# An antibody Fv against CutA

The starting design was an antibody Fv that laid its heavy-chain loops across an acidic patch and a neighboring strand surface, while its light chain leaned on a helix. Its target was the divalent-cation tolerance protein CutA from Candidatus Pantoea edessiphila.

Target sequence: MSVIIVISTIPKQQADRIAKKLLESRLAACITLIPGVISYYFWDNKLQKTNEFQMLIKSDQINQERLLNLLREIHPYELPELLVIPIQYADEKYNVWLKECLTKIK

Starting design: VH: QVQLKQSGAELVRPGASVKLSCKASGYTLTSRRVNWLKKRPGQGLEWIARIGLDNGYAYYNENFKDKATLTAEKSSSNVYMQLSSLTSEDSAVYFCARAVYTPEPWNLMENIVWGTGTTVTVSS VL: DIVMTQSQKFMSTSGGDRVSITCKTSQNIDDFLAWFQQKPGQSPKLLIYSASKIKTGVSDRFTGSGSGTEFIFTISYAQSEDLADYFCHQTWDIPKTFGAGTKLELK

Here is the predicted structure of the unmutated complex.
């Protein structure tokens, strides 16, 4: 079983909306939002400092491509951070719960 | 600068299909997604769908899922929209549009460049 | 879908006057709103983004204000070259939606 975490930064104003859409799609089991994140980077050769939220999106490898496609479409940025971390170990009961969240279609 | 060149005007019969093209050229720092929009006389713009030039992934407005089909040809930087089962309601000007990256991150998604527009006229 | 309402279909100017156009939204979109100008036979031109930010190269006679569900676009000193259709666009969510437009005409 291949649990993944998708990492993506997002504007504060959009965070709640995006988290709810991802859950309703059943392509993510849980979204953790970390407020108060500060990103430093160069853009067009200028140093930038941006306040945002960090999303940690818990899903599995089976749903990865669909999840990334949805996230690209609903994400407010045209060049969003979309990083996938494979999880080396997921506790057995957590993994069962996660799989149930991702496969519940009515 | 990003430039979007669209195919010429189309006069088509009801029930037929038409394929519109949009050639995206310009700087490499542009959005890889091309949007299609419909403008009817006296009405506001309607967003149809968009497609990634790099991956061919199309995302549709639900109201246009059975009307429009988008494809992309990465080698030529062309995007195509096929409109099927044409009726008089499909007579409109169709625009392609693309975001352009700007010096302001996160806000660059609102800097939109529009194509020249393609007029489709459905008549019997 | 987020409904964008521009209640004024037409506005008249005799030149030199202040013109204001309102856009109302069916839900809170914070400042995720843009204003476009479209002249006959031309593609739309972006004037204002993020509700109040003037795009580089656009005259500062054009201003935008508001947030949430009500937004105002203002031309501080209307000129003949400003005769056009003006419409709002929300950048909050998909599907992308637009106001029906307000046509600025010569009195």
């Amino acid at each position: 079983m291949s649990v993944i975490i998708v990492i993506s930064t997002i504007p504060k104003q959009q965070a709640d909306r995006i988290a709810k859409k991802l859950l309703e799609s059943r392509l993510a089991a849980c979204i953790t939002l970390i407020p108060g994140v500060i990103s430093y980077y160069f853009w067009d050769n200028k140093l930038q400092k941006t306040n945002e939220f960090q999303m940690l999106i818990k899903s599995d490898q089976i749903n990865q491509e669909r999840l990334l496609n949805l996230l690209r479409e609903i994400h407010p940025y045209e060049l969003p951070e979309l990083l996938v971390i494979p999880i080396q170990y997921a506790d057995e009961k957590y993994n069962v719960w996660l799989k149930e969240c991702l496969t519940k279609i009515k | 600068q990003v430039q979007l060149k669209q195919s010429g005007a189309e006069l088509v019969r009801p029930g037929a299909s038409v394929k519109l093209s949009c050639k995206a050229s310009g700087y490499t720092l542009t959005s890889r997604r091309v949007n299609w929009l419909k403008k009817r006389p006296g009405q506001g713009l309607e967003w149809i769908a968009r497609i990634g030039l790099d991956n061919g992934y199309a995302y549709y407005n639900e109201n246009f899922k059975d009307k429009a089909t988008l494809t992309a040809e990465k080698s030529s930087s062309n995007v195509y929209m096929q409109l099927s089962s044409l009726t008089s309601e499909d007579s409109a000007v169709y625009f392609c549009a693309r975001a352009v990256y700007t010096p302001e991150p996160w806000n660059l998604m609102e800097n939109i460049v529009w194509g020249t527009g393609t007029t489709v006229t459905v008549s019997s | 879908d987020i409904v964008m309402t521009q209640s004024q279909k037409f506005m008249s100017t005799s030149g030199g006057d202040r013109v204001s156009i309102t856009c109302k939204t069916s839900q809170n979109i914070d400042d995720f709103l843009a204003w476009f100008q479209q002249k006959p036979g031309q593609s739309p031109k972006l004037l204002i983004y993020s509700a109040s930010k003037i795009k580089t190269g656009v005259s500062d006679r054009f201003t935008g204000s508001g947030s949430g569900t009500e937004f105002i676009f203002t031309i501080s000193y209307a000129q003949s070259e400003d005769l056009a259709d003006y419409f709002c666009h929300q950048t909050w969510d998909i599907p992308k939606t637009f106001g029906a437009g307000t046509k600025l005409e010569l009195k």

All structures and binding effects here are computed estimates, untested by experiment. Numbering runs sequentially along each chain. Antibody residues are marked heavy or light, and the template is the best design so far.

## The acidic patch and its surroundings

The first design combined heavy R50D/P103R/P105V with light D93A. Heavy R50 had formed a salt bridge with target E73, the CDR-H3 prolines had lain by target W43, and light D93 had paired with target R17 and K21. The model found it far less likely to bind and gave no reliable pose. Losing charge pairs on both chains may explain this.

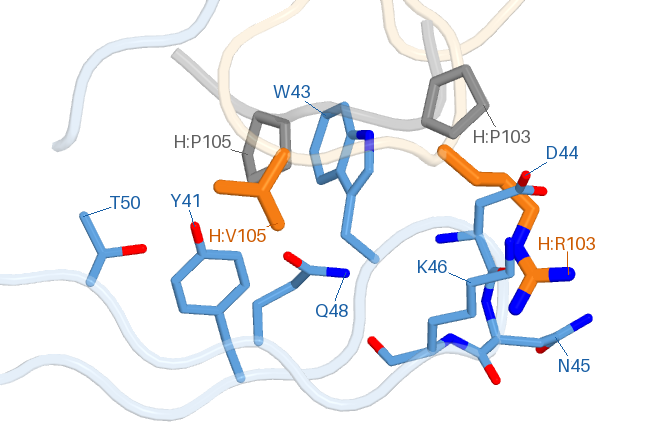
Heavy P103R/P105V on the template's pose near target Y41 and W43, with old side chains gray, new ones orange and target residues blue. The close-ups each come from a single predicted structure, whose polar contacts are dashed; only those that persist from model to model count as bonds in the text.

Heavy R33F/R50M replaced the CDR-H1 and CDR-H2 arginines that paired with target E78 and E73 and hydrogen-bonded to the backbone of target R72 and E73, respectively. This was computed to be strongly unfavorable. No convincing complex emerged, plausibly because hydrophobic side chains offer carboxylates neither charge nor hydrogen bonds.

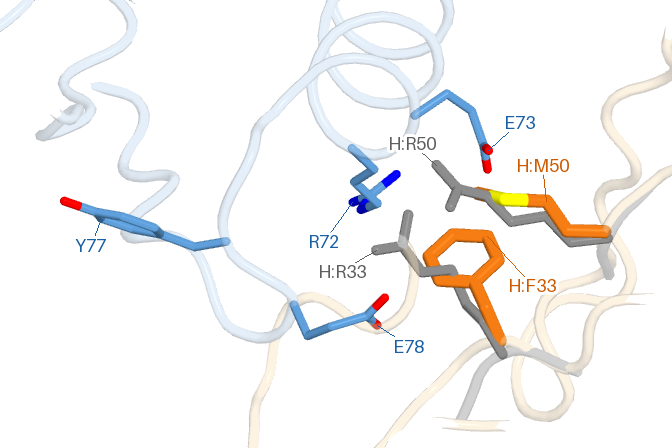
Heavy R33F/R50M on the template's pose beside target R72, E73 and E78.

Heavy R50N/M109Y with light F32H/D93L altered both charge-pairing positions from the first design, along with heavy M109, against target E78, and light F32, against target Q13 and Q14. Predicted binding became much less likely, and the pose was uncertain. Neutral asparagine and leucine could not have preserved the salt bridges.

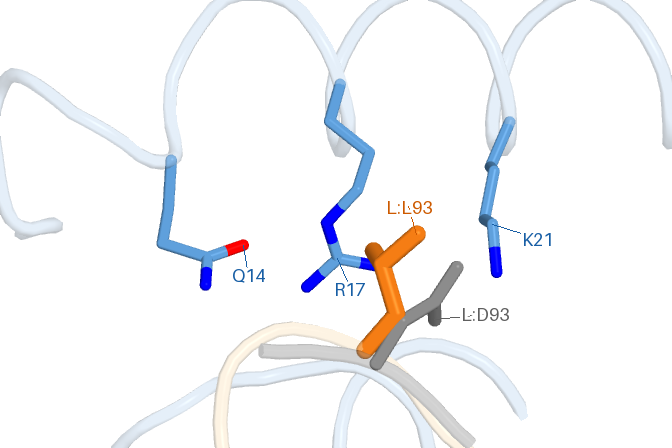
Light D93L on the template's pose near target R17 and K21.

Heavy Y57T/Y59N with light D30T/W92N changed both flanks. The heavy tyrosines had covered target E73, light D30 had hydrogen-bonded to target Q13, and light W92 had rested on target Q13, Q14 and R17. The computed effect was very unfavorable, with no settled pose. Small polar residues probably covered these helical surfaces poorly.

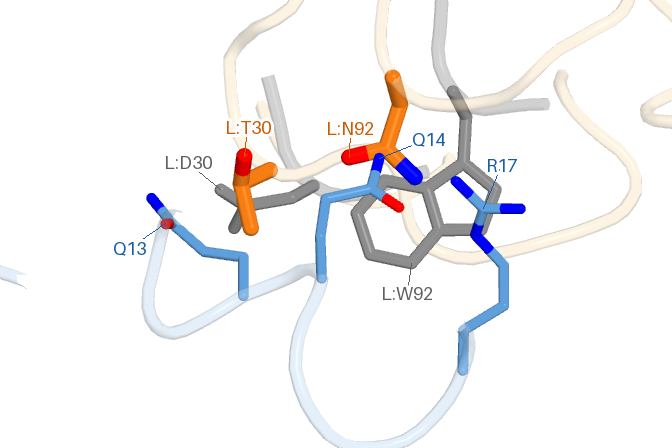
Light W92N/D30T on the template's pose beside target Q13, Q14 and R17.

## CDR-H3 and the strand surface

Heavy R50H/W106Y/M109Y with light W92S revisited earlier positions and added heavy W106, which had nestled among target Y41, T50, E52 and Y77, hydrogen-bonding to Y41 and T50. By the model, this design was far less likely to bind. Without a dependable pose, the lost arginine and smaller replacements for tryptophan all remained suspects.

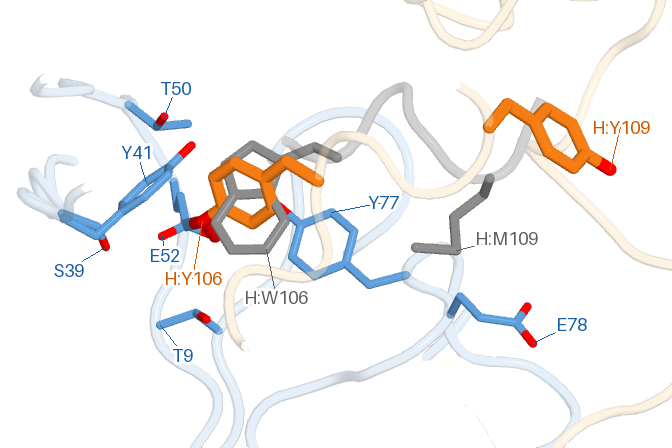
Heavy W106Y/M109Y near target Y41, T50, E52, Y77 and E78.

Heavy Y57D/Y101N/P105A/L108F changed residues touching, in order, target N69 and E73, W43 and L79, Y41 and W43, and E78. The set was computed to be highly unfavorable and yielded no trustworthy complex. Aspartate near target E73 may have been repelled, and asparagine offered little surface for target W43.

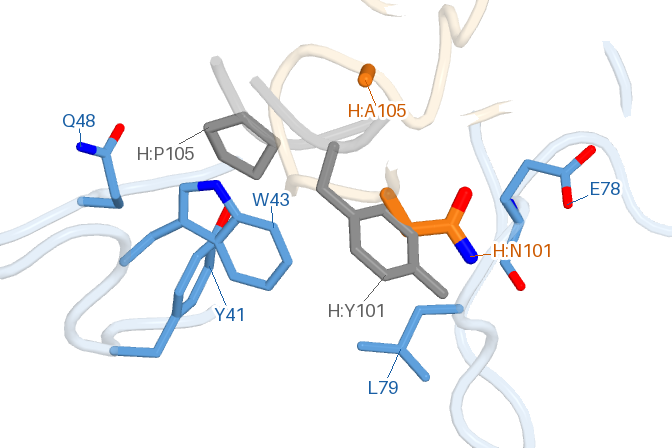
Heavy Y101N/P105A on the template's pose near target Y41, W43 and L79.

Heavy E104P/P105G/W106D/M109E rewrote the CDR-H3 tip, where E104 had made no lasting contact and the others had met the strand surface or target E78. The modeled likelihood of binding was essentially unchanged, so the template stayed. Heavy D106 and E109 made no lasting contacts, G105 only grazed the target, and heavy T102 lost its backbone hydrogen bond to target W43. However, heavy P104 now touched target Y77 and bonded through its backbone to target Y41, perhaps compensating. Even the large tryptophan was replaceable in this setting.

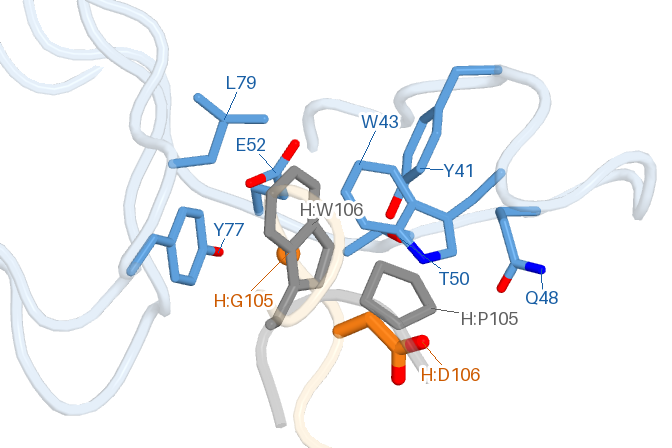
Heavy W106D/P105G near target Y41, T50, E52 and Y77.

## Around target E73 and E78

Heavy R33L alone replaced the partner of target E78 and the R72 backbone. The design was far less likely to bind, by the model, and could not be placed reliably. Leucine and the earlier phenylalanine both lack arginine's charge and hydrogen-bond donors, suggesting that this site needed them.

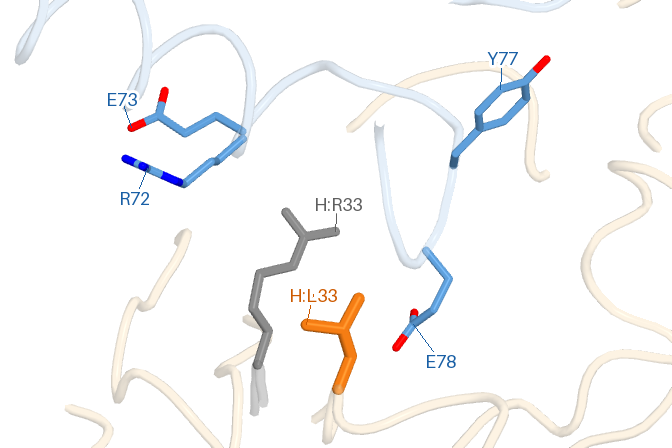
Heavy R33L beside target R72, E73 and E78.

Heavy Y57H/Y59I exchanged the CDR-H2 tyrosines over target E73, with Y57 also reaching target N69. The pair was computed to be strongly unfavorable, leaving the pose unresolved. Broad aromatic rings may have sheltered the nearby salt bridge, although neither position was tested alone.

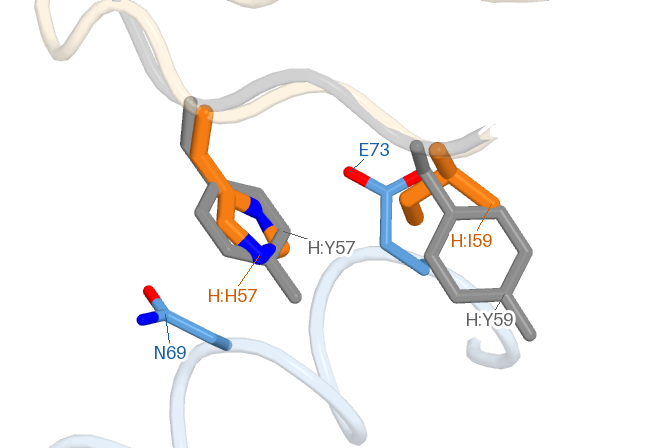
Heavy Y57H/Y59I on the template's pose near target N69 and E73.

Heavy A99I enlarged a small CDR-H3 residue lying against target E78. The model rated binding far less likely and found no credible pose. A branched side chain probably crowded the glutamate or the surrounding loop.

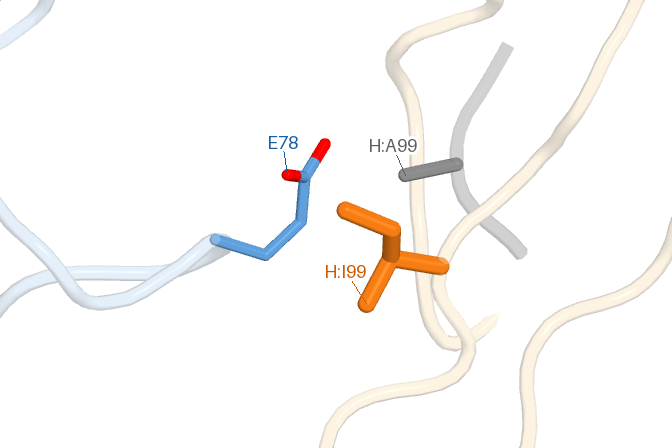
Heavy A99I beside target E78.

Heavy R50Y/P105N with light D93Y/I94H changed heavy R50 and light I94 at target E73, the proline on target Y41 and W43, and the aspartate facing target R17 and K21. The computed result was severely unfavorable, with no clear placement. Tyrosines, though able to hydrogen-bond, apparently could not stand in for the charges, but the other mutations may have contributed.

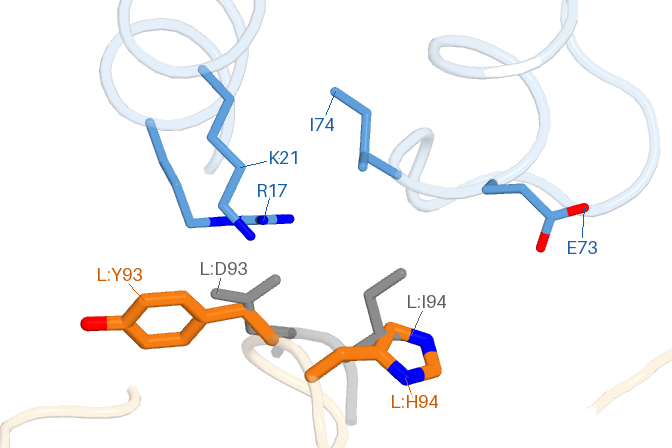
Light D93Y/I94H on the template's pose near target R17, K21 and E73.

Heavy S31G/R50H/T102A/P103A removed the serine hydroxyl bonded to target E78 and the arginine at target E73, and trimmed two residues beside target W43. Binding was much less likely in the model, which offered no firm pose. Histidine, shorter than arginine and mostly neutral, presumably paired poorly with glutamate.

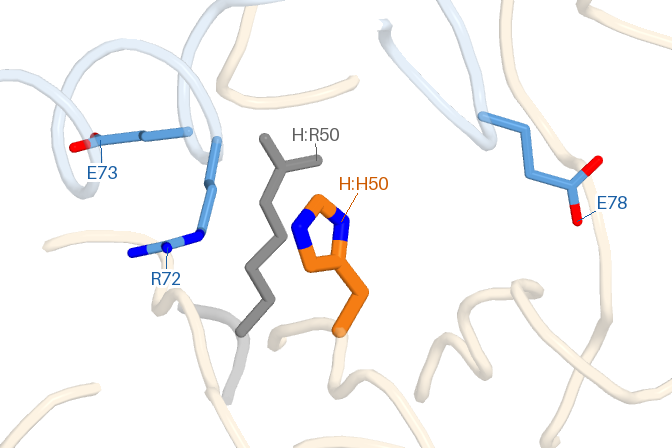
Heavy R50H beside target R72, E73 and E78.

## The CDR-H3 tip and the light-chain flank

Heavy T102A/E104K/W106E with light F32Y changed the threonine whose backbone bonded to target W43, the unengaged glutamate, the tryptophan on the strand surface, and the ring against target Q13 and Q14. This was computed to be favorable and became the template. The pose shifted, and heavy K104 took over the tryptophan's site, lying along target Y41, T50 and Y77 and forming a salt bridge with target E52. Heavy E106 had no stable contact, A102 rested on target W43, and heavy P105 moved from target Y41 to Y77. Light Y32 retained target Q14. Lysine's hydrocarbon stem and charged tip plausibly suited an aromatic site containing a glutamate, though its contribution was not isolated.

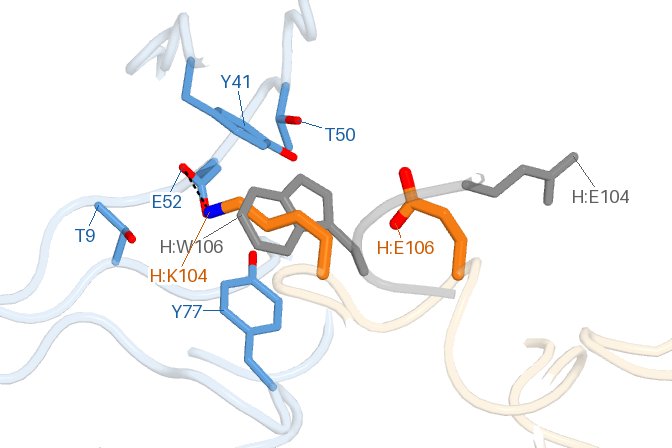
Heavy W106E/E104K near target Y41, E52 and Y77, with the old binder laid onto the new pose.

Heavy P105G with light W92Y replaced the proline now on target Y77 and the tryptophan on target Q13, Q14 and R17. By the model, this design was less likely to bind. Light Y92 kept the backbone hydrogen bonds but lost target Q13, and heavy G105 hardly reached target Y77. Farther away, heavy R33 lost its salt bridges to target E73 and E78, and heavy Y57 slid from target N69 to R72, suggesting a disturbed fit across the interface.

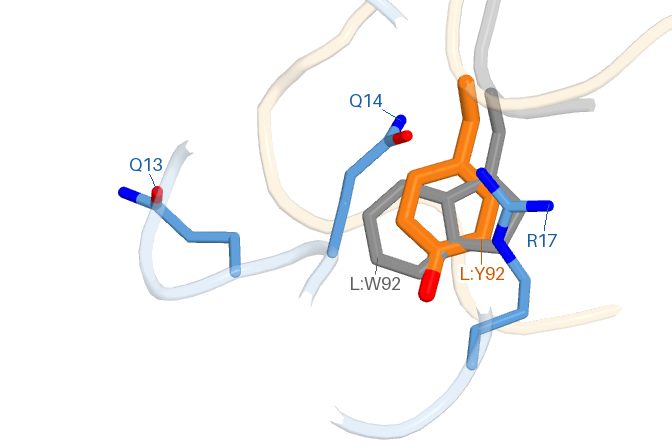
Light W92Y beside target Q13, Q14 and R17.

Heavy P103A, at a proline now resting on target Y41 and W43, was paired with the same light W92Y. The combination was computed to be very unfavorable and gave no reliable pose. Since the preceding design shared the tyrosine and suffered less, heavy P103 probably mattered more than P105, through packing or loop rigidity.

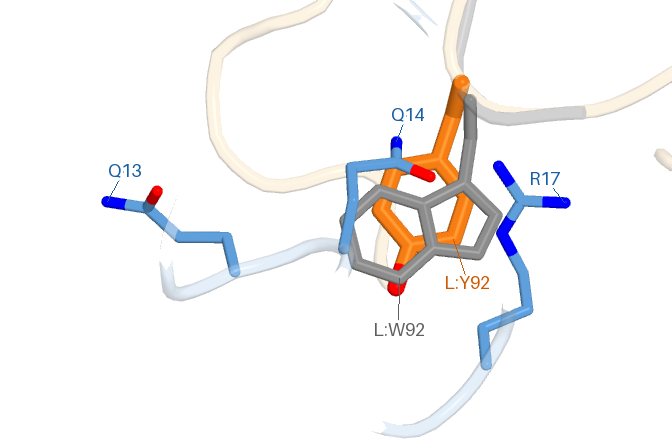
Light W92Y near target Q13, Q14 and R17.

## The interface rim

Heavy E110L with light I94L changed a glutamate without lasting target contact and an isoleucine against target E73 and I74. The model found the design more likely to bind, and both mutations entered the template. Heavy L110 remained unengaged and light L94 merely brushed target E73, so contacts did not explain the gain. Removing negative charge from a loop facing an acidic surface may have helped.

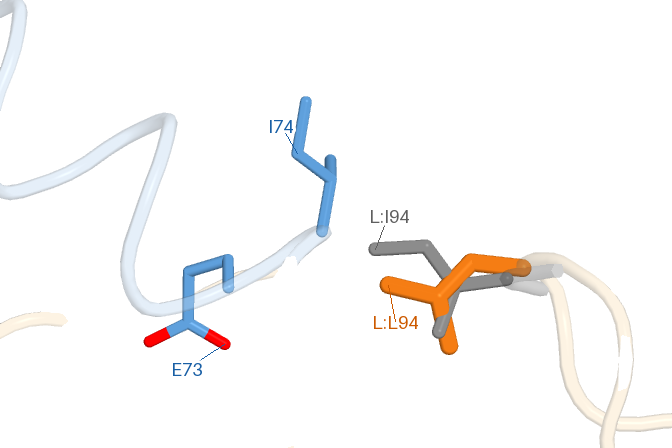
Light I94L beside target E73 and I74.

Heavy T30I changed a CDR-H1 residue with no persistent target contact. It was computed to be favorable and was retained. The isoleucine also stayed off the target, but heavy N107 gained hydrogen bonds to the backbone of target E78 and L79 and settled against L79. The benefit seemed indirect, perhaps through loop positioning.

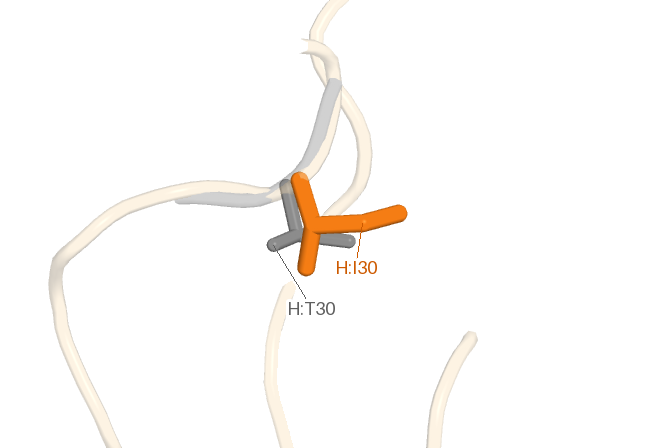
Heavy T30I, with no target residue close enough to draw.

## What the target favors

The best design carried heavy T30I/T102A/E104K/W106E/E110L and light F32Y/I94L. By the model, it was far more likely to bind than the starting design, and its interface was predicted with confidence.

Final design: VH: QVQLKQSGAELVRPGASVKLSCKASGYTLISRRVNWLKKRPGQGLEWIARIGLDNGYAYYNENFKDKATLTAEKSSSNVYMQLSSLTSEDSAVYFCARAVYAPKPENLMLNIVWGTGTTVTVSS VL: DIVMTQSQKFMSTSGGDRVSITCKTSQNIDDYLAWFQQKPGQSPKLLIYSASKIKTGVSDRFTGSGSGTEFIFTISYAQSEDLADYFCHQTWDLPKTFGAGTKLELK

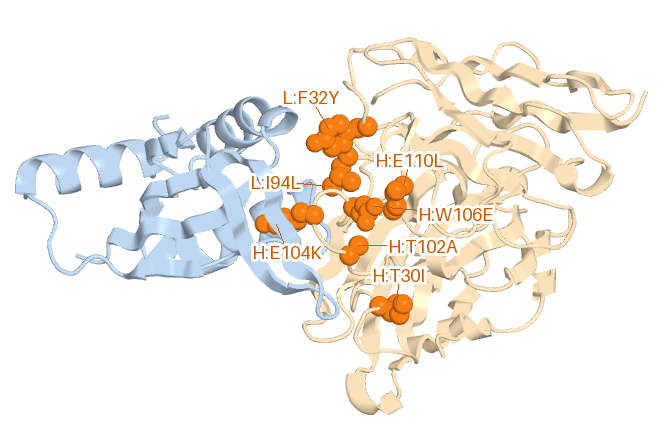
The final complex, with the target pale blue, the binder pale orange and side chains differing from the start as orange spheres.

The predictions favor arginines at heavy 33 and 50 facing target E73 and E78, with tyrosines at heavy 57 and 59 alongside and a small residue at heavy 99. The evidence is most direct for heavy R33 and A99. Every design replacing heavy R50 fared badly, but each carried other mutations.

On the strand surface, they favor lysine at heavy 104 reaching target E52, with heavy Y101 and P103 against target W43. On the light-chain side, they favor W92 across target Q13, Q14 and R17, and acidic D93 opposite target R17 and K21, although these preferences also rest on combined mutations.

The changes to avoid, by these predictions, are neutralizing the salt bridges, crowding target E78 and shrinking the flanking aromatics. The CDR-H3 tip and positions just outside the contact surface offered the most room for predicted gains.